The target was a DNA repair protein MmcB-related protein from Rhodospirillales.

Target sequence: MTPVCRAAARLCLLHGWAPVAEAPLPDGRRADLWVLTPAGEFLVIESKSGLRDFQTDRKWPEYRAWCDRLYFAVDLDFPPEALPTDVGLIVADGPEAALVREAPHHPLAPARRKSLLARYALLAGRRLALAQDPEAALALMGALRVE

Starting minibinder: MSKKEKLDVEYPFSNVSDFLSKFNKEIIEKLKELVKDDSISDFEFLDKLLEILPEDSALKKYVKFIHREGNEIKVRIFRKLFKKQIERNEKKSQ

Modelled complex:
């Protein structure tokens, strides 16, 4: 996890949000952070390392299918005026970050929300179980090895 | 139920240079001097910024909000971003 992404995840925790890093989404993409809020909203937070990283990513709008709000996370050296105004903005200063601009709301359809809640719960629950039991994590990693 | 009295309509970071074009020269020069002052705390910076900004400016509304919120990390980041945007605007103005 990059420093900007780590700072954004810490910001999520301070807001009472539950971030999952490198989250596999139903379309096969991986979100840098896929976030569930106490209100039942989903956020996607995508870090951008520089202007060229943003300019070459033509698929970032596709993340809107999997969240109610979409944010970019950048460091202090990124020129924020180069980012779209219809995306929220998180800015990192080393290990800490602030929410600088709120994201527009593009609500998930009810059926998709229900499906994503189940997906998120399974993903988060499995990762928590493995983090709490390193012996199980080692055994599972061994079971997945190709002989 | 003062529910959604949020400052999200006033997000100056994406539009600071355009926003600055609406201020007169006297205000711009005061802002340039303020961002160069490294001797003051981040909250002192906000106090001085509020003194400079016109009462009806969108930026002043945002600064009042983050000042009242009291989030030290956000104030520090705002100050650094504001300084960088003023410096970029100076270089473009040449």
């Amino acid at each position: 996890m990059t420093p900007v992404c780590r700072a954004a995840a810490r910001l999520c925790l301070l807001h009472g949000w539950a971030p999952v890093a490198e989250a596999p989404l139903p379309d096969g993409r991986r979100a840098d952070l896929w976030v569930l809020t106490p209100a039942g909203e989903f956020l996607v937070i995508e870090s951008k390392s520089g202007l060229r990283d943003f300019q070459t990513d033509r698929k970032w709008p596709e993340y809107r299918a999997w969240c109610d709000r979409l944010y970019f996370a950048v460091d202090l050296d990124f020129p924020p005026e180069a980012l779209p105004t219809d995306v929220g903005l998180i800015v990192a200063d080393g290990p800490e970050a602030a929410l600088v601009r709120e994201a527009p709301h593009h609500p998930l359809a009810p059926a998709r929300r229900k499906s994503l809640l189940a997906r998120y719960a399974l993903l988060a629950g499995r990762r928590l179980a493995l983090a709490q039991d390193p012996e199980a994590a080692l055994a599972l990693m061994g079971a997945l090895r190709v002989e | 139920m003062s529910k959604k009295e949020k400052l999200d309509v006033e997000y100056p970071f994406s539009n600071v240079s355009d926003f600055l074009s609406k201020f007169n020269k006297e205000i711009i020069e005061k802002l340039k001097e303020l961002v160069k002052d490294d001797s003051i705390s981040d909250f002192e910076f906000l106090d001085k910024l509020l003194e400079i900004l016109p009462e009806d400016s969108a930026l002043k509304k945002y600064v009042k909000f983050i000042h009242r919120e009291g989030n030290e990390i956000k104030v520090r980041i705002f100050r650094k971003l504001f300084k960088k945007q003023i410096e970029r605007n100076e270089k473009k103005s040449q």

All structures and outcomes here were computed from models of the binding interface, and none was measured.

The first mutant carried I77L in the binder's fourth helix, where isoleucine had nestled against target V91, D93, A97 and A98. There was reason to expect much weaker binding, so the starting design remained the current lead. Leucine no longer touched target V91, and binder R76 and K80 each lost an interaction with target D93. The two side chains are equal in size, so the fit probably depended on where they branch.

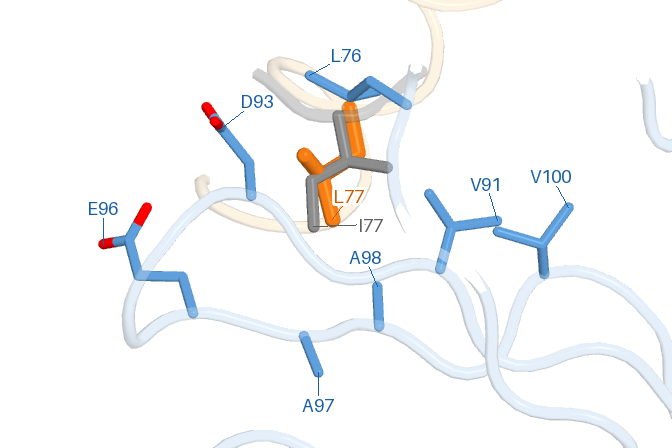
I77L, with the old side chain in gray, the new one in orange and target residues, including V91, D93, A97 and A98, in blue. The close-ups each come from a single predicted structure, whose polar contacts are dashed; the discussion ignores those that don't recur across predictions.

R76N, in the same helix, replaced an arginine that formed salt bridges with target D93 and E96. In simulations of the complex, this mutant was predicted to bind about as favorably as the current lead, and it was not kept. Asparagine only grazed D93, and binder K80 no longer packed against that residue. The bridges may have gained little over leaving those charges in water.

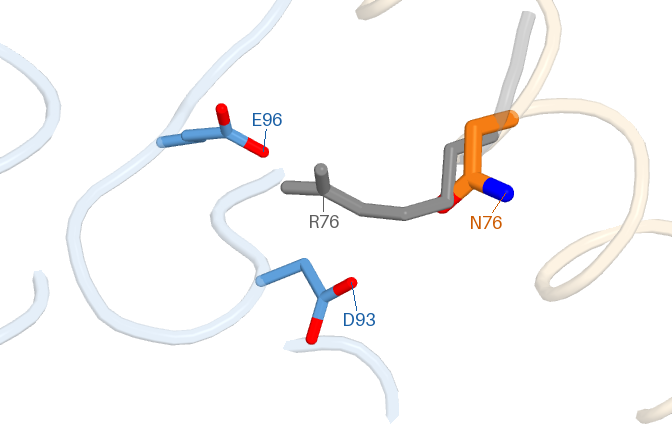
R76N beside target D93 and E96.

F13H altered a binder loop residue that rested on target P80 and V100. The predicted interaction was essentially undisturbed, and the lead stayed the same. Histidine retained both contacts, suggesting that a more polar ring could serve here.

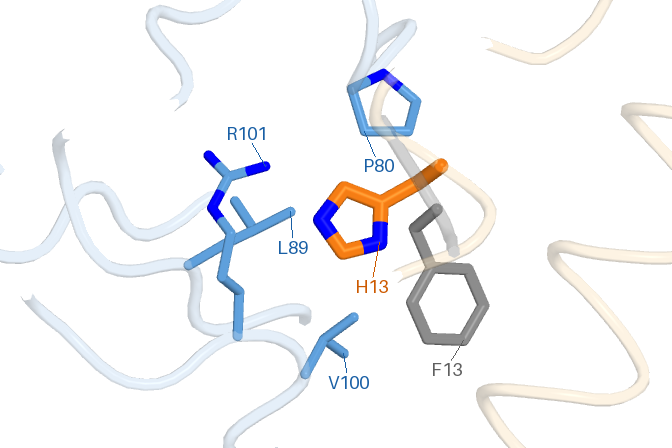
F13H with target P80, L89, V100 and R101.

Q85K replaced a fourth-helix glutamine that hydrogen-bonded to target E81. Per the model, it probably left recognition of the target intact, and it was not carried forward. Lysine formed a salt bridge with E81, while binder N15 gained packing against that residue and a hydrogen bond to its backbone. Why these additions brought no benefit was unclear.

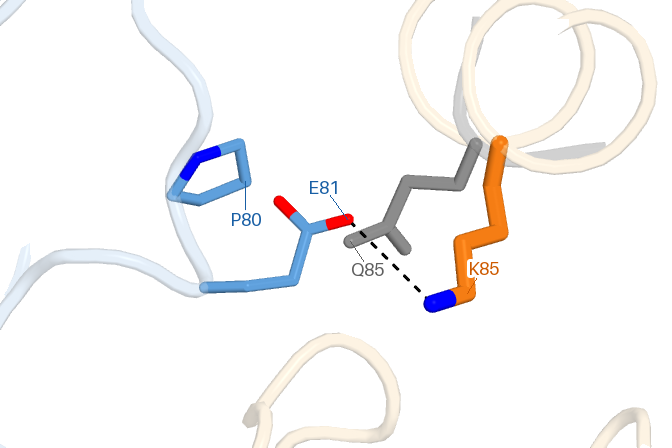
Q85K near target P80 and E81.

The next mutant combined K6L, F13M and S14W in the binder's loop. K6 had formed a salt bridge with target E102, F13 had touched target P80 and V100, and S14 had hydrogen-bonded to target R101. Binding was expected to be neither stronger nor weaker, and the lead was unchanged. Leucine found no stable partner, methionine kept only V100, and tryptophan lay against target T85 and R101. The new packing may have offset the losses, though the individual effects could not be separated.

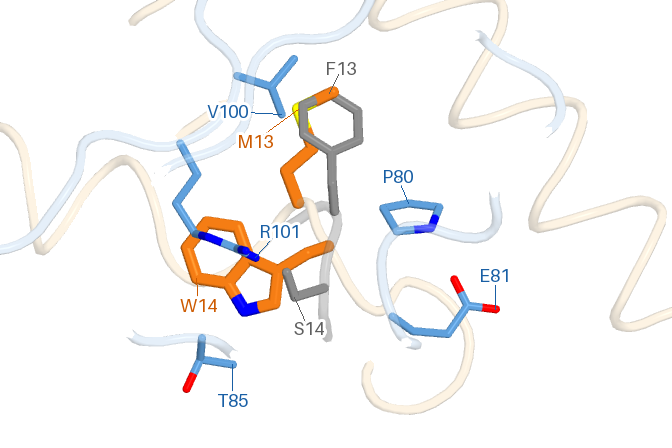
S14W and F13M with target P80, E81, T85, V100 and R101.

K74F changed a fourth-helix lysine that leaned on target A98 and hydrogen-bonded to the backbone of target L99. In simulations, the mutant was predicted to bind more favorably than the current lead, and it took the lead's place. Phenylalanine gave up the hydrogen bond but covered target A98 and V100. Binder L7 also reached V100, and binder Y11 reached target L89. The ring probably suited this nonpolar stretch of target strand better than a charged side chain did.

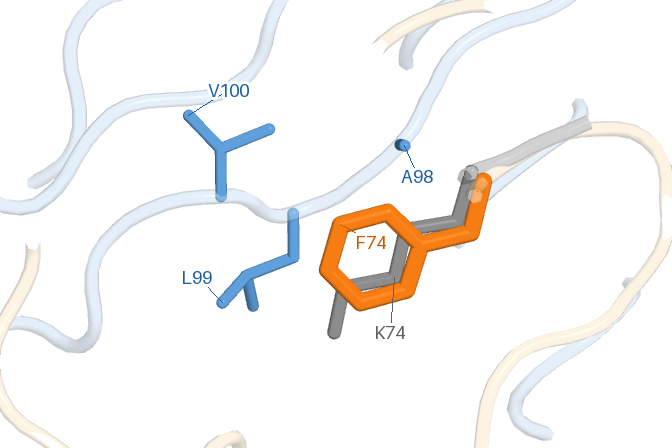
K74F alongside target A98, L99 and V100.

Y11Q replaced a loop tyrosine that sat against target L89, V100 and R101. The mutation undermined the modelled interaction and was dropped. Glutamine retained only R101. Although binder F13 gained contact with V100, binder L7 and Y62 lost their interactions with it, and binder S14 lost its hydrogen bond to R101. The ring had likely both covered nonpolar surface and steadied nearby contacts.

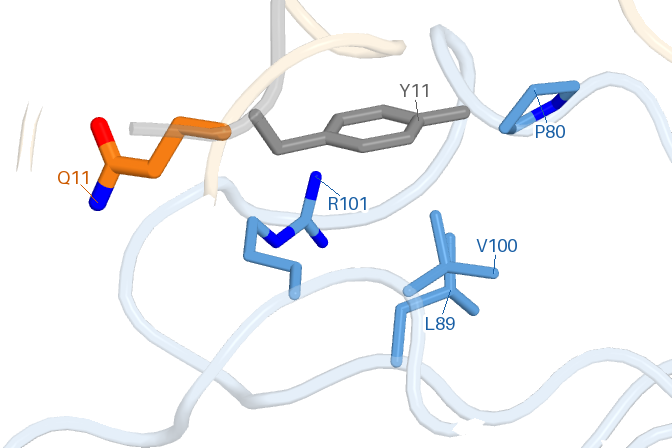
Y11Q with target P80, L89, V100 and R101.

K6L, Y11R and K80E were tried together. In the lead, the loop's K6 lay near the similarly charged target R69, and Y11 touched target L89, V100 and R101. K80, in the fourth helix, packed against target L76 and D93 and formed a salt bridge with the latter. Per the model, the combination probably impaired recognition severely, and it was discarded. The mutant could not be placed reliably on the target, so its contacts were unknown. Losing the ring and putting a negative charge beside D93 were both plausible causes.

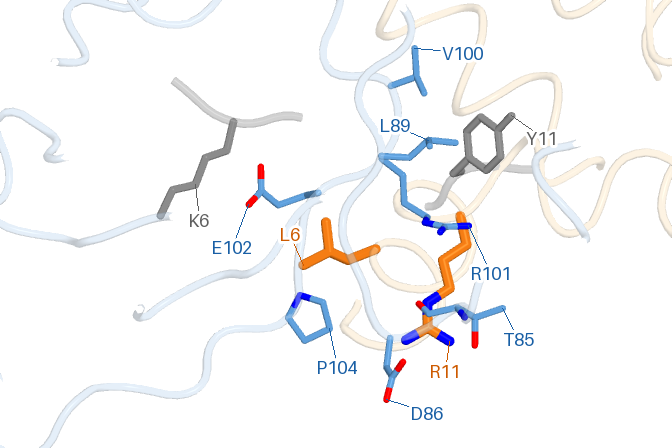
Y11R and K6L, overlaid on the lead's pose, with target residues including L89, V100, R101 and E102.

Another mutant combined E5D, R76Y and I77L. The loop's E5 had brushed target H15, R76 had paired with target D93 and E96, and I77 had contacted target V91, D93, A97 and A98. There was reason to expect far weaker binding, and the lead stood. No dependable bound arrangement emerged. I77L had been very damaging alone and may have been enough, though the other mutations could have contributed.

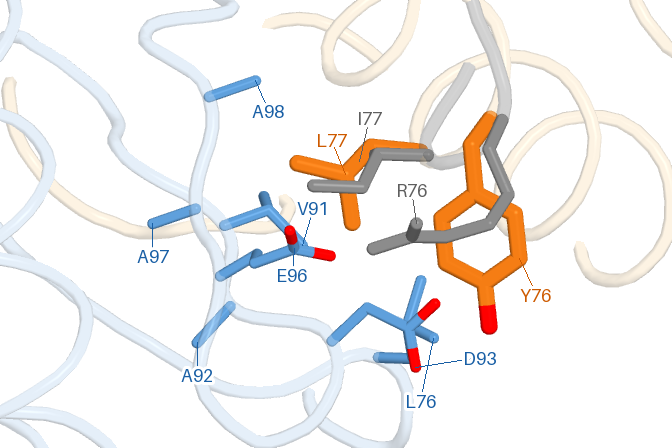
I77L and R76Y, overlaid on the lead's pose, with target residues including V91, D93, E96 and A98.

Y11D put aspartate where the loop tyrosine met target L89, V100 and R101. In the simulated complex, the mutant was predicted to bind less favorably than the current lead, and it was set aside. Aspartate kept contact with R101 and formed a salt bridge to it, while binder F13 picked up target P80 and V100. These gains apparently could not replace the ring's coverage of L89 and V100.

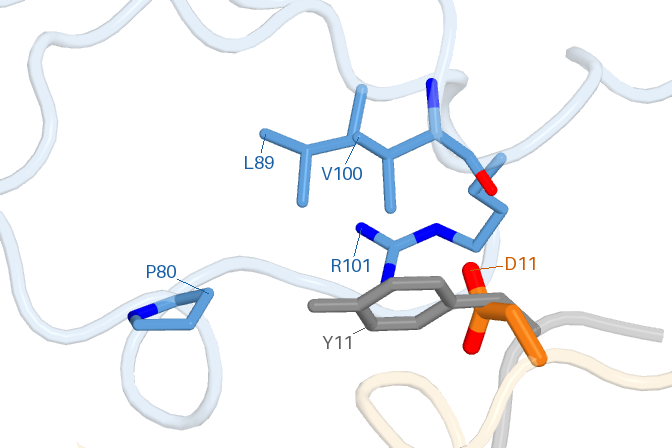
Y11D near target P80, L89, V100 and R101.

F74Q exchanged the helix phenylalanine lying over target A98 and V100 for glutamine. Due to this mutation, the predicted interaction was weakened, so F74 stayed. Glutamine reached A98 but not V100, as had been true of the original lysine, supporting the idea that nonpolar contact with V100 mattered here.

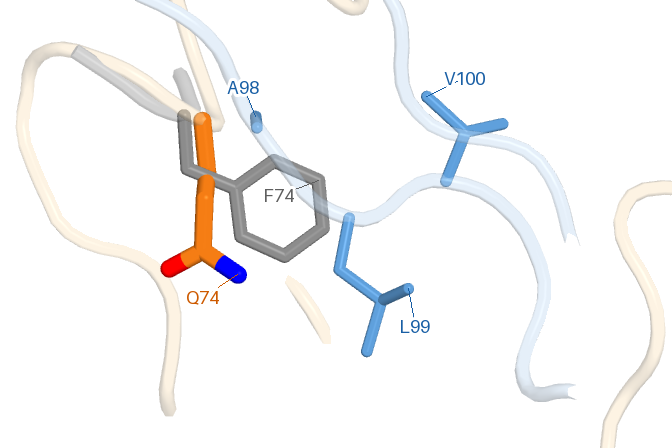
F74Q beside target A98, L99 and V100.

Y11F removed the hydroxyl from the loop ring that contacted target L89, V100 and R101. Per the model, it probably enhanced recognition, and this mutant, also carrying K74F, became the current lead. Phenylalanine preserved those contacts and added target P80. Without its polar tip, the ring presumably settled more easily into this largely hydrophobic patch.

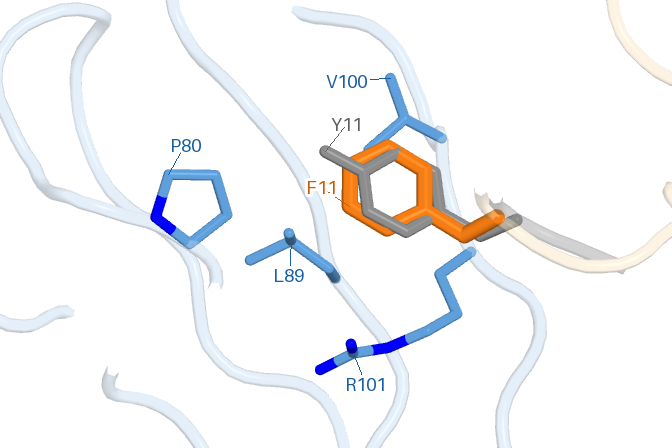
Y11F among target P80, L89, V100 and R101.

L7M, E69Q and I73T came as a set. The loop's L7 had touched target L99, V100 and R101, E69 in the third helix had made no lasting target contact, and I73 in the fourth had rested on target E96. There was reason to expect stronger binding, and all three mutations entered the lead. Methionine kept leucine's contacts and extended to target E102, glutamine remained uninvolved, and threonine added a hydrogen bond while still packing against E96. Binder R88 lost contact with target P79. The longer reach or the new hydrogen bond may have helped, but no mutation was tested alone.

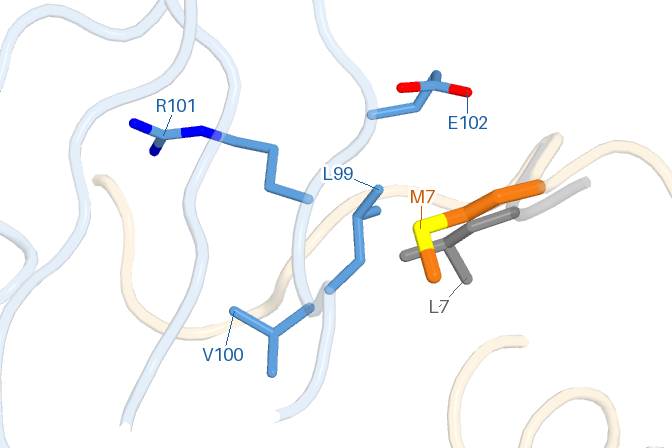
L7M along target L99, V100, R101 and E102.

R88Q replaced a fourth-helix arginine that formed a salt bridge with target E81. In simulations, the mutant's computed binding was about as favorable as that of the current lead, which was retained. Glutamine made only glancing contact with E81, so the bridge seemed dispensable.

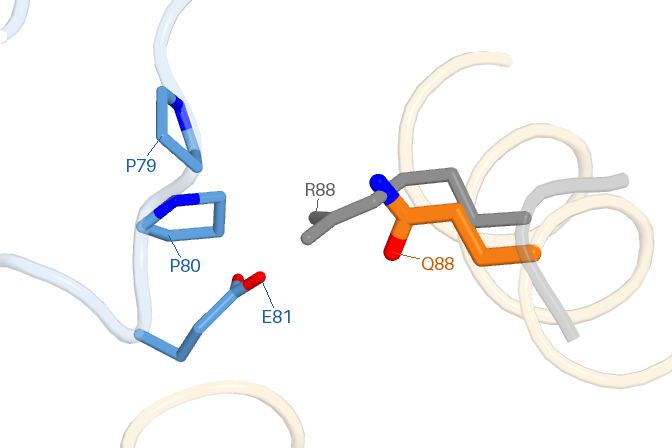
R88Q near target P79, P80 and E81.

F11L substituted leucine for the loop ring spanning target P80, L89, V100 and R101. The modelled interaction was severely undermined, and F11 stayed. Leucine touched only R101, and binder M7 lost target R101 and E102, although binder R88 regained target P79. Hydrophobicity alone appeared insufficient without the reach and flat face of a ring.

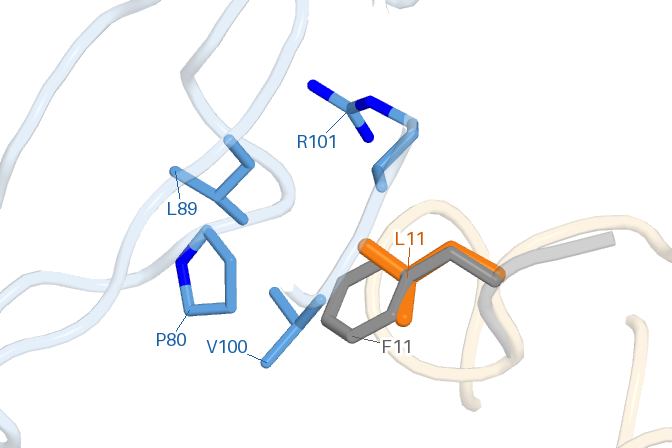
F11L with target P80, L89, V100 and R101.

The best design overall carried L7M, Y11F, E69Q, I73T and K74F, and was predicted to bind far better than the starting design, with a confidently modelled interface.

Final sequence: MSKKEKMDVEFPFSNVSDFLSKFNKEIIEKLKELVKDDSISDFEFLDKLLEILPEDSALKKYVKFIHRQGNETFVRIFRKLFKKQIERNEKKSQ

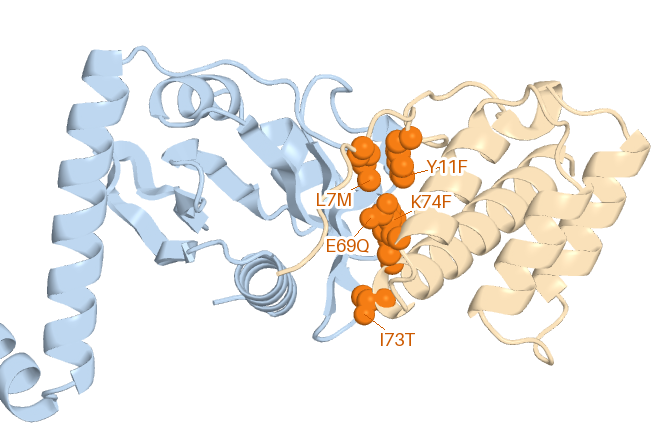
The final complex, with the target in pale blue, the binder in pale orange and side chains that differ from the start as orange spheres.

Overall, the predictions favored closely fitted nonpolar side chains over the target's strands. The clearest preferences were for phenylalanine at binder position 11, against target P80, L89, V100 and R101; phenylalanine at 74, over target A98 and V100; and isoleucine at 77, reaching target V91. Binder M7 and a hydrogen-bonding T73 were favored as a group with Q69. Binder K80, L81 and K84 surrounded target L76, with the lysines bridging to target D93 and D77, though their separate contributions were untested. The models tolerated histidine at binder position 13 and the loss of salt bridges at either 76 or 88, and did not reward a new bridge at 85. They argued against leucine at 77, lysine or glutamine at 74, and giving up the aromatic ring at 11.